# Designing a minibinder against a DinB family protein

A histidine, clustered with others from a neighboring helix, marks the binding site on this DinB family protein from Bacteroidota. The starting design, a helical minibinder of 64 residues, laid its second helix across that site. All structures here were modeled, so every effect on binding is a prediction rather than a measurement.

Target sequence: MTQHFKYLRTIRANLLKASDNLSLEELNKIPQGFNNNMIWNLGHIVSTYNNLIYKLSGLPGHVDPSFVQRYQKGSAPDPKTPVGQADVDYIKNSITQFVDLTEDDYESGAFDSFKEYQTSFGVILQSVEDAIIFNNVHEGLHLGYTMALKKAVRA

Starting binder sequence: QEFSLDAMNEELEANPDDQKLARAFANFADLVDKGMPAQEAYDLYLKFVESGDLEEMRKIVRSL

A model of the two together, with the target as the first chain:
Amino acid sequence: MTQHFKYLRTIRANLLKASDNLSLEELNKIPQGFNNNMIWNLGHIVSTYNNLIYKLSGLPGHVDPSFVQRYQKGSAPDPKTPVGQADVDYIKNSITQFVDLTEDDYESGAFDSFKEYQTSFGVILQSVEDAIIFNNVHEGLHLGYTMALKKAVRA
Amino acid sequence: QEFSLDAMNEELEANPDDQKLARAFANFADLVDKGMPAQEAYDLYLKFVESGDLEEMRKIVRSL
Repeated sequence: MTQHFKYLRTIRANLLKASDNLSLEELNKIPQGFNNNMIWNLGHIVSTYNNLIYKLSGLPGHVDPSFVQRYQKGSAPDPKTPVGQADVDYIKNSITQFVDLTEDDYESGAFDSFKEYQTSFGVILQSVEDAIIFNNVHEGLHLGYTMALKKAVRA
Repeated sequence: QEFSLDAMNEELEANPDDQKLARAFANFADLVDKGMPAQEAYDLYLKFVESGDLEEMRKIVRSL
């Protein structure tokens, strides 16, 4: 599993790099033809990571439940309530720190059971190991999304 | 054509100024995240990149 945690750290470093030079206004901008923004994508990868690895394992995880609900699939940014800098900092810190916490939880044997889950990619998740591996695929999708958003925000 | 995330990412990287491709990719990702099977979403992506009807693709995302 060590290699998959290494891949996740690399993906997350690139996700943060894609957003590094964006202002708060640019992070909140929904470009024409898009349904969300850069900061929503960053929050969404944290929310989905929590659900795939911890929620399906019957564990509370490290992510606040109200945060998960705010950024889960089917949610969208509210243009009337842009995300403030404190929330941006929380999201970016969560992206950086939660991989280490999950690796520690995995190595300590915290993951005991798993609820089978059918993904939109046609993969069935039957273990936390399957979920960690698939989460890298999902975060890779959102890495592509952040590249598309960066081009559109500054076009 | 078979769905390939690697092929989609490579095309996006190879065409950095193609705003049509960027919009299509984002709406593809939205379809998948809303639960559309990835192969079905990819078929729509190919269709709407070809036709240029990207607002129709976005309407499908909003309908889910």

Each variant was made from the best design so far and compared with it. Changes always refer to binder residues.

## 1. D33F

D33, on helix 2, hydrogen-bonded to the target's H44, H138 and H142 and packed against H44. Against the starting design, the D33F variant was predicted to bind far more weakly. No reliable complex emerged. A phenyl ring cannot replace a carboxylate's hydrogen bonds, and it probably crowded the histidines too.

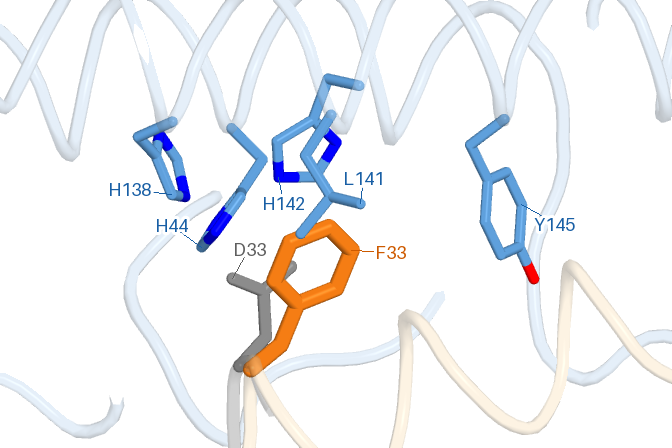
D33F beside target H44, H138 and H142, with the old side chain gray, the new one orange and target residues blue. These views use one predicted model apiece and draw its polar contacts as dashes; the description keeps to bonds found in a majority of the models.

## 2. Q19P

Q19, early in helix 2, hydrogen-bonded to the backbone of target K151. Q19P was expected to weaken binding. Proline made no lasting contact with the target. The missing bond may have mattered, or the rigid ring may have altered the local backbone.

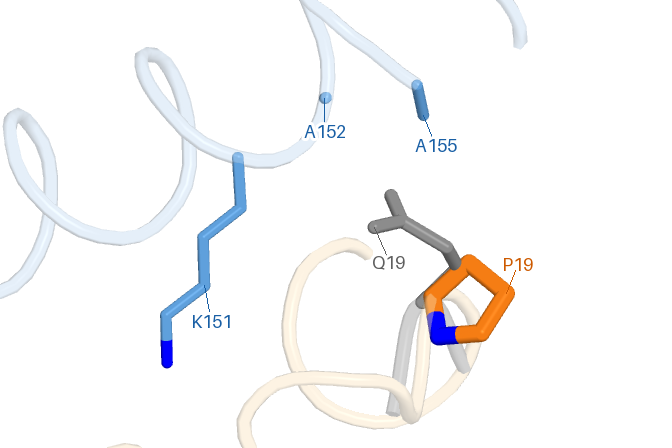
Q19P with target K151, A152 and A155.

## 3. R23K

R23, on helix 2, rested against target F34. In the prediction, R23K seemed binding-neutral, and it was not kept. Lysine also lay against F34, suggesting that either long side chain would serve. Binder L12 and Q19 lost their hydrogen bonds to target K151, so those bonds looked dispensable here.

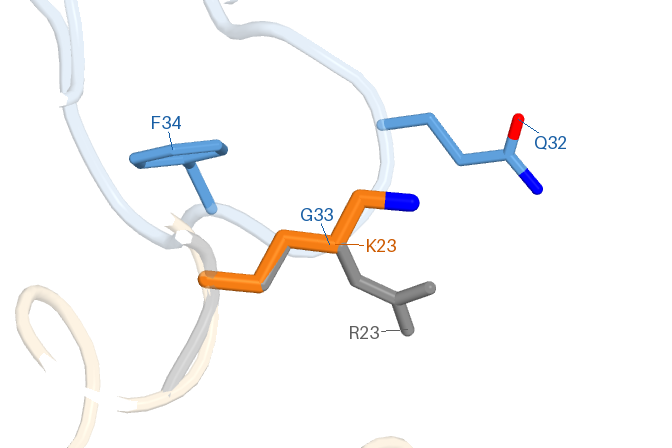
R23K with target Q32, G33 and F34.

## 4. P16E

P16, in the loop between helices 1 and 2, only grazed target K151. The binder bearing P16E fell far below the best design so far in predicted binding. Its placement on the target became uncertain. Glutamate might have paired with the lysine, and the contacts did not explain the drop.

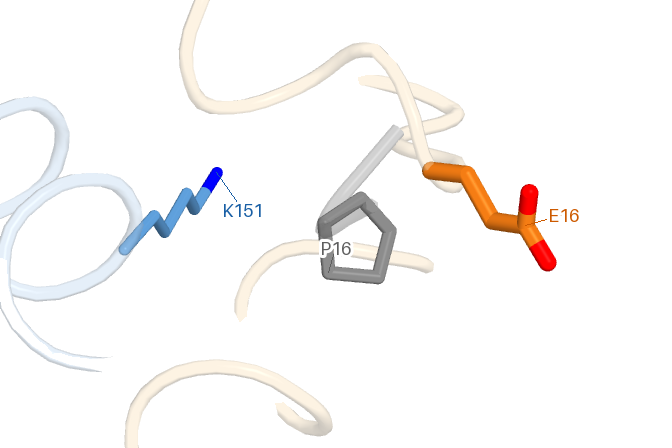
P16E near target K151, with the variant laid onto the earlier design's pose.

## 5. G35Q

G35, in the loop after helix 2, brushed target S120. The G35Q variant was predicted to bind about as well as the best design so far, and glycine stayed. Glutamine reached target K73, Y117, Q118 and S120, but probably too lightly to add anything.

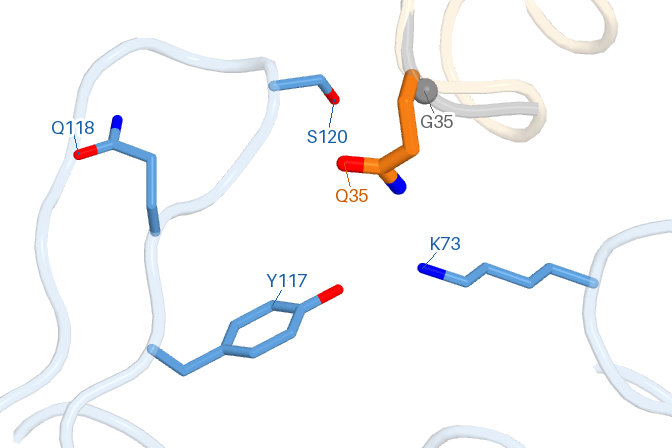
G35Q with target K73, Y117, Q118 and S120.

## 6. N9I and D33F

N9, on helix 1, lay loosely against target G140 and G144, while D33 bonded to the histidine cluster. Together, N9I and D33F were expected to weaken binding greatly. The model found no dependable arrangement. D33F had done the same alone, so little could be learned about isoleucine.

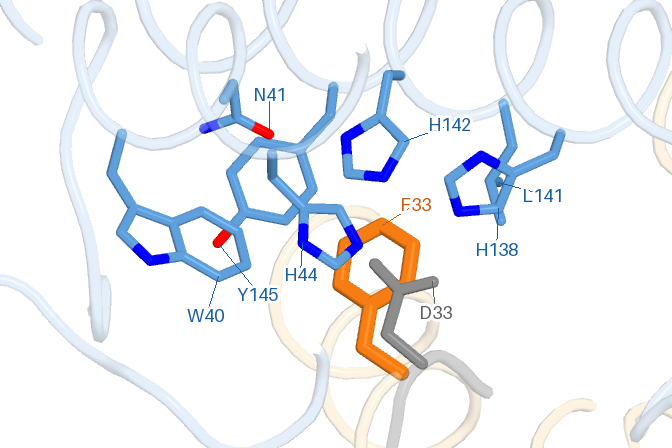
D33F with target residues including H44, H138, H142 and Y145.

## 7. Q19P and D33W

These changes replaced Q19, bonded to the backbone of target K151, and D33, bonded to the histidines. The pair seemed to hurt predicted binding badly, leaving no trustworthy complex. Q19P alone had cost less, which suggested that tryptophan, like phenylalanine, suited the histidine site poorly.

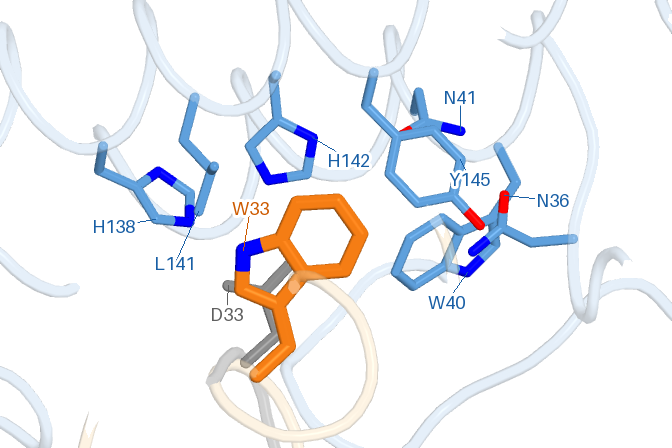
D33W with target residues including W40, H138, H142 and Y145.

## 8. P16M and V32L

Loop residue P16 skimmed target K151. V32, on helix 2, packed against target F121 and made a backbone hydrogen bond to S120. The binder bearing P16M and V32L was predicted to underperform by a wide margin. Its position was unresolved. Leucine may have crowded F121, but neither change was tested alone.

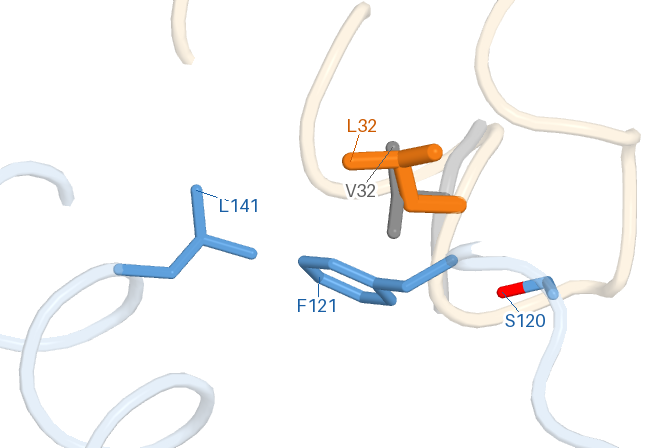
V32L with target S120, F121 and L141.

## 9. D30S and A38P

D30, on helix 2, hydrogen-bonded to target N35, N36 and Y145 and leaned on the tyrosine. A38, on helix 3, touched target F121 and shared a backbone-to-backbone hydrogen bond with S120. With D30S and A38P, modeled binding was far weaker, and no convincing complex formed. Serine is shorter than aspartate and proline lacks a backbone NH, so either could have broken hydrogen bonds.

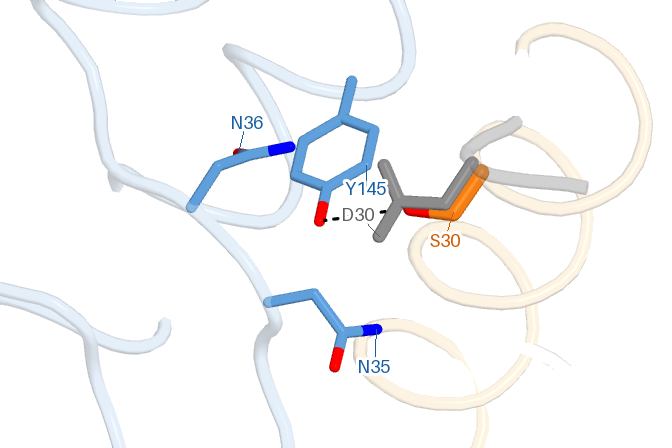
D30S with target N35, N36 and Y145.

## 10. D30A

This change isolated D30, the partner of target N35, N36 and Y145. D30A was expected to weaken binding sharply. The binder had no well-defined placement. A methyl group cannot accept hydrogen bonds, so the aspartate's polar network was probably an anchor.

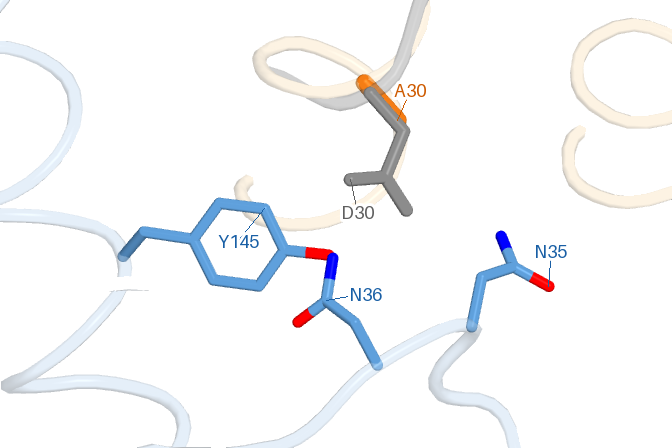
D30A with target N35, N36 and Y145.

## 11. F28L

F28, on helix 2, packed against target L141. F28L appeared to hurt predicted binding severely, and the docking became unreliable. Leucine is also hydrophobic, so the ring's size or shape likely mattered, either against L141 or within the binder's own core.

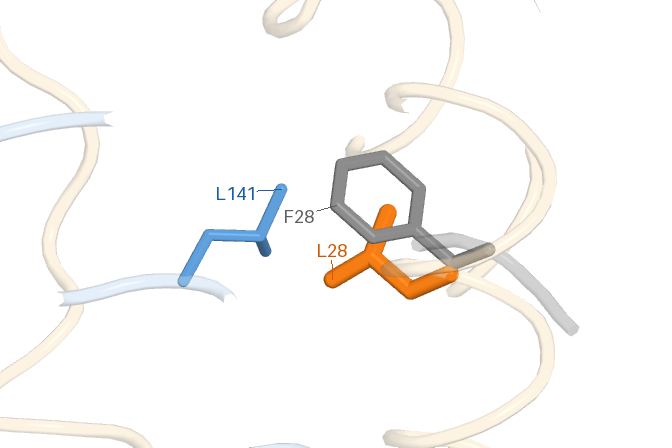
F28L with target L141.

## 12. A26R and A38V

A26, on helix 2, sat against target F34 and Y145, while A38 met F121 and the backbone of S120. The binder bearing A26R and A38V did far worse in the prediction, with no credible bound arrangement. Both changes added bulk where space was probably tight, though their effects could not be separated.

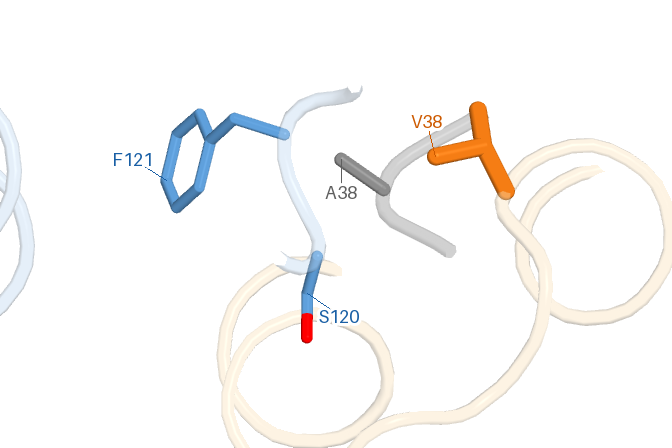
A38V near target S120 and F121, with the variant laid onto the earlier design's pose.

## 13. P16L

Loop residue P16 had only a glancing contact with target K151. The P16L variant was predicted to bind more tightly and became the best design so far. Leucine packed against target M147 and K151, and binder D17 gained a salt bridge to K151, while L12 and Q19 lost their hydrogen bonds to it.

Leucine probably suited the nonpolar surface of the methionine and the lysine's stem better than glutamate had. Methionine is nonpolar too, but at position 16 it had been tried only alongside V32L.

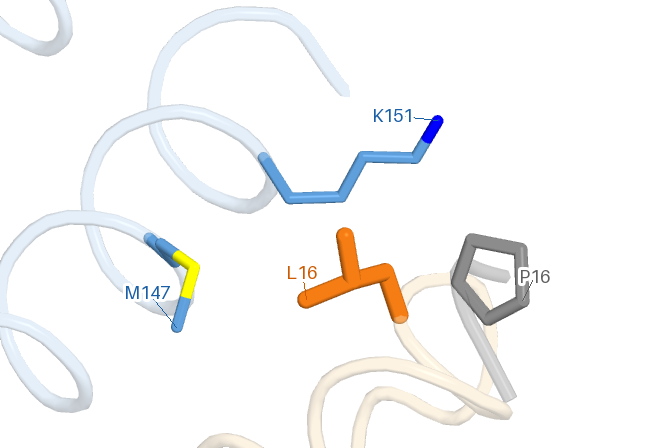
P16L with target M147 and K151.

## 14. L12Y and N27Q

L12, on helix 1, now packed against target G144 and A148. N27, on helix 2, hydrogen-bonded to target N35 and the backbone of G33. L12Y with N27Q was expected to weaken binding markedly. No clear binding mode remained. Tyrosine may have been too large, or glutamine too long to keep the bonds.

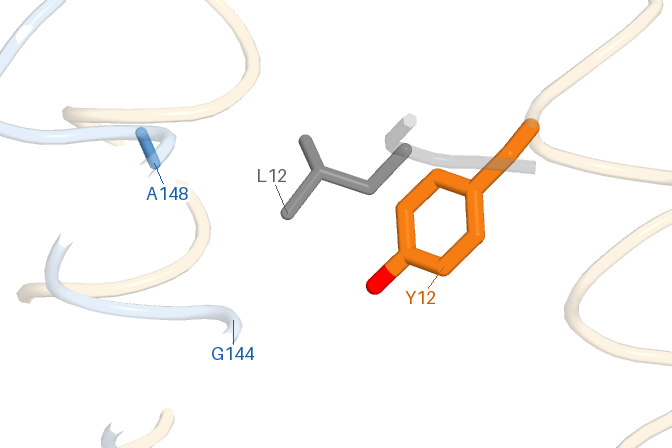
L12Y near target G144 and A148, with the variant laid onto the earlier design's pose.

## 15. N9L

N9, on helix 1, made faint contact with target G140 and G144. N9L seemed to help predicted binding and was carried forward with P16L. Leucine touched the same glycines just as lightly, and binder A22 came off target A148, so the contacts did not explain the gain. Leucine's greater helix propensity may have steadied the binder.

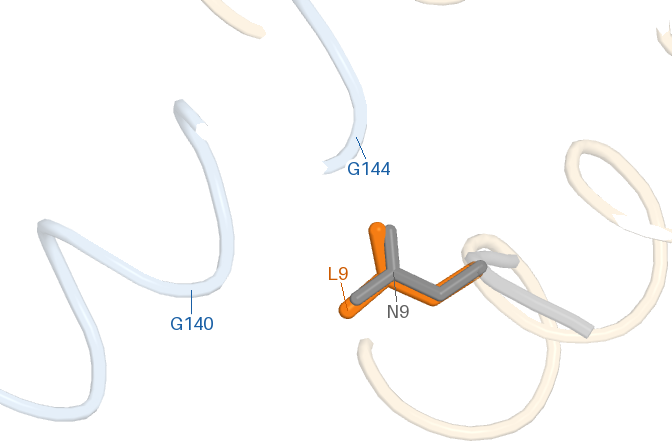
N9L with target G140 and G144.

## 16. E2K and R58M

E2, in the N-terminal loop, had no persistent target contact. R58, on helix 4, packed against target G33 and hydrogen-bonded to N35 and the backbone of F34. The binder bearing E2K and R58M outperformed the best design so far in predicted binding, and both changes were kept.

K2 stayed clear of the target, M58 retained only the packing on G33, and binder L12 lost contact with target A148. The arginine's bonds were apparently expendable, but the contacts did not account for the gain, and neither change could be credited alone.

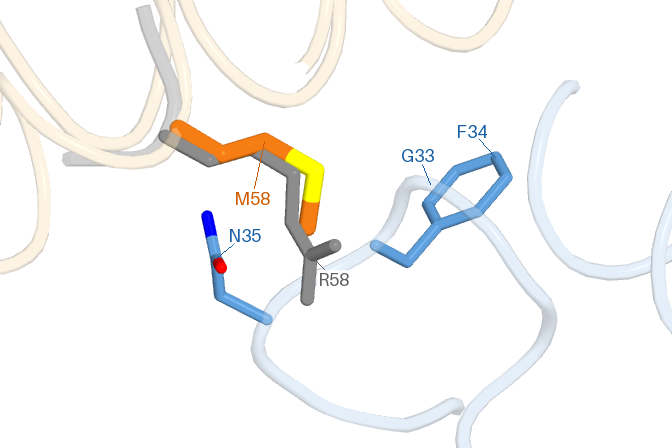
R58M with target G33, F34 and N35.

## The final design

The best design overall carried E2K, N9L, P16L and R58M, and was predicted to bind far better than the start, with a confidently modeled interface.

Final binder sequence: QKFSLDAMLEELEANLDDQKLARAFANFADLVDKGMPAQEAYDLYLKFVESGDLEEMMKIVRSL

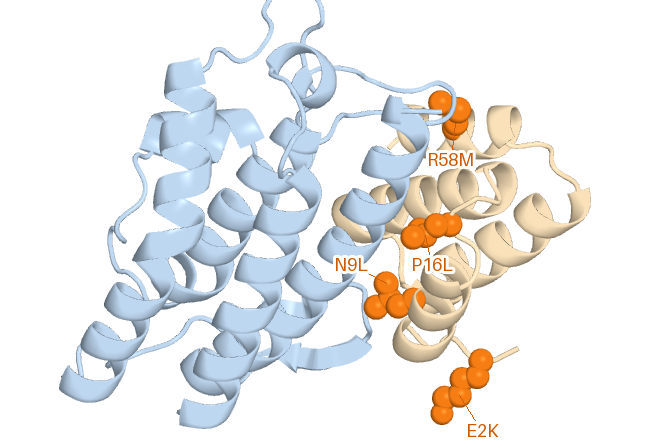
The whole final complex, with the target pale blue, the binder pale orange and side chains that differ from the start as orange spheres.

## What this target wants

The predictions favored leaving the center of helix 2 intact. Binder D33 supplied a small carboxylate for target H44, H138 and H142, and D30 another for N35, N36 and Y145. F28 fared better as an aromatic ring than as leucine against target L141.

Around these, binder F25, A26 and A29 covered target Y145, N27 bonded to G33 and N35, and V32 and A38 met S120 and F121. These positions were untested or changed only in pairs, so their preferences were less certain.

Predicted gains came at the edges: leucine at binder position 16 against target M147 and K151, leucine at 9, and lysine at 2 together with methionine at 58. Position 23 tolerated lysine, and 35 tolerated glutamine.

The predictions argued against aromatics at binder position 33, alanine at 30, glutamate at 16 and proline at 19. More tentatively, they discouraged added bulk at 12, 26, 27, 32 and 38.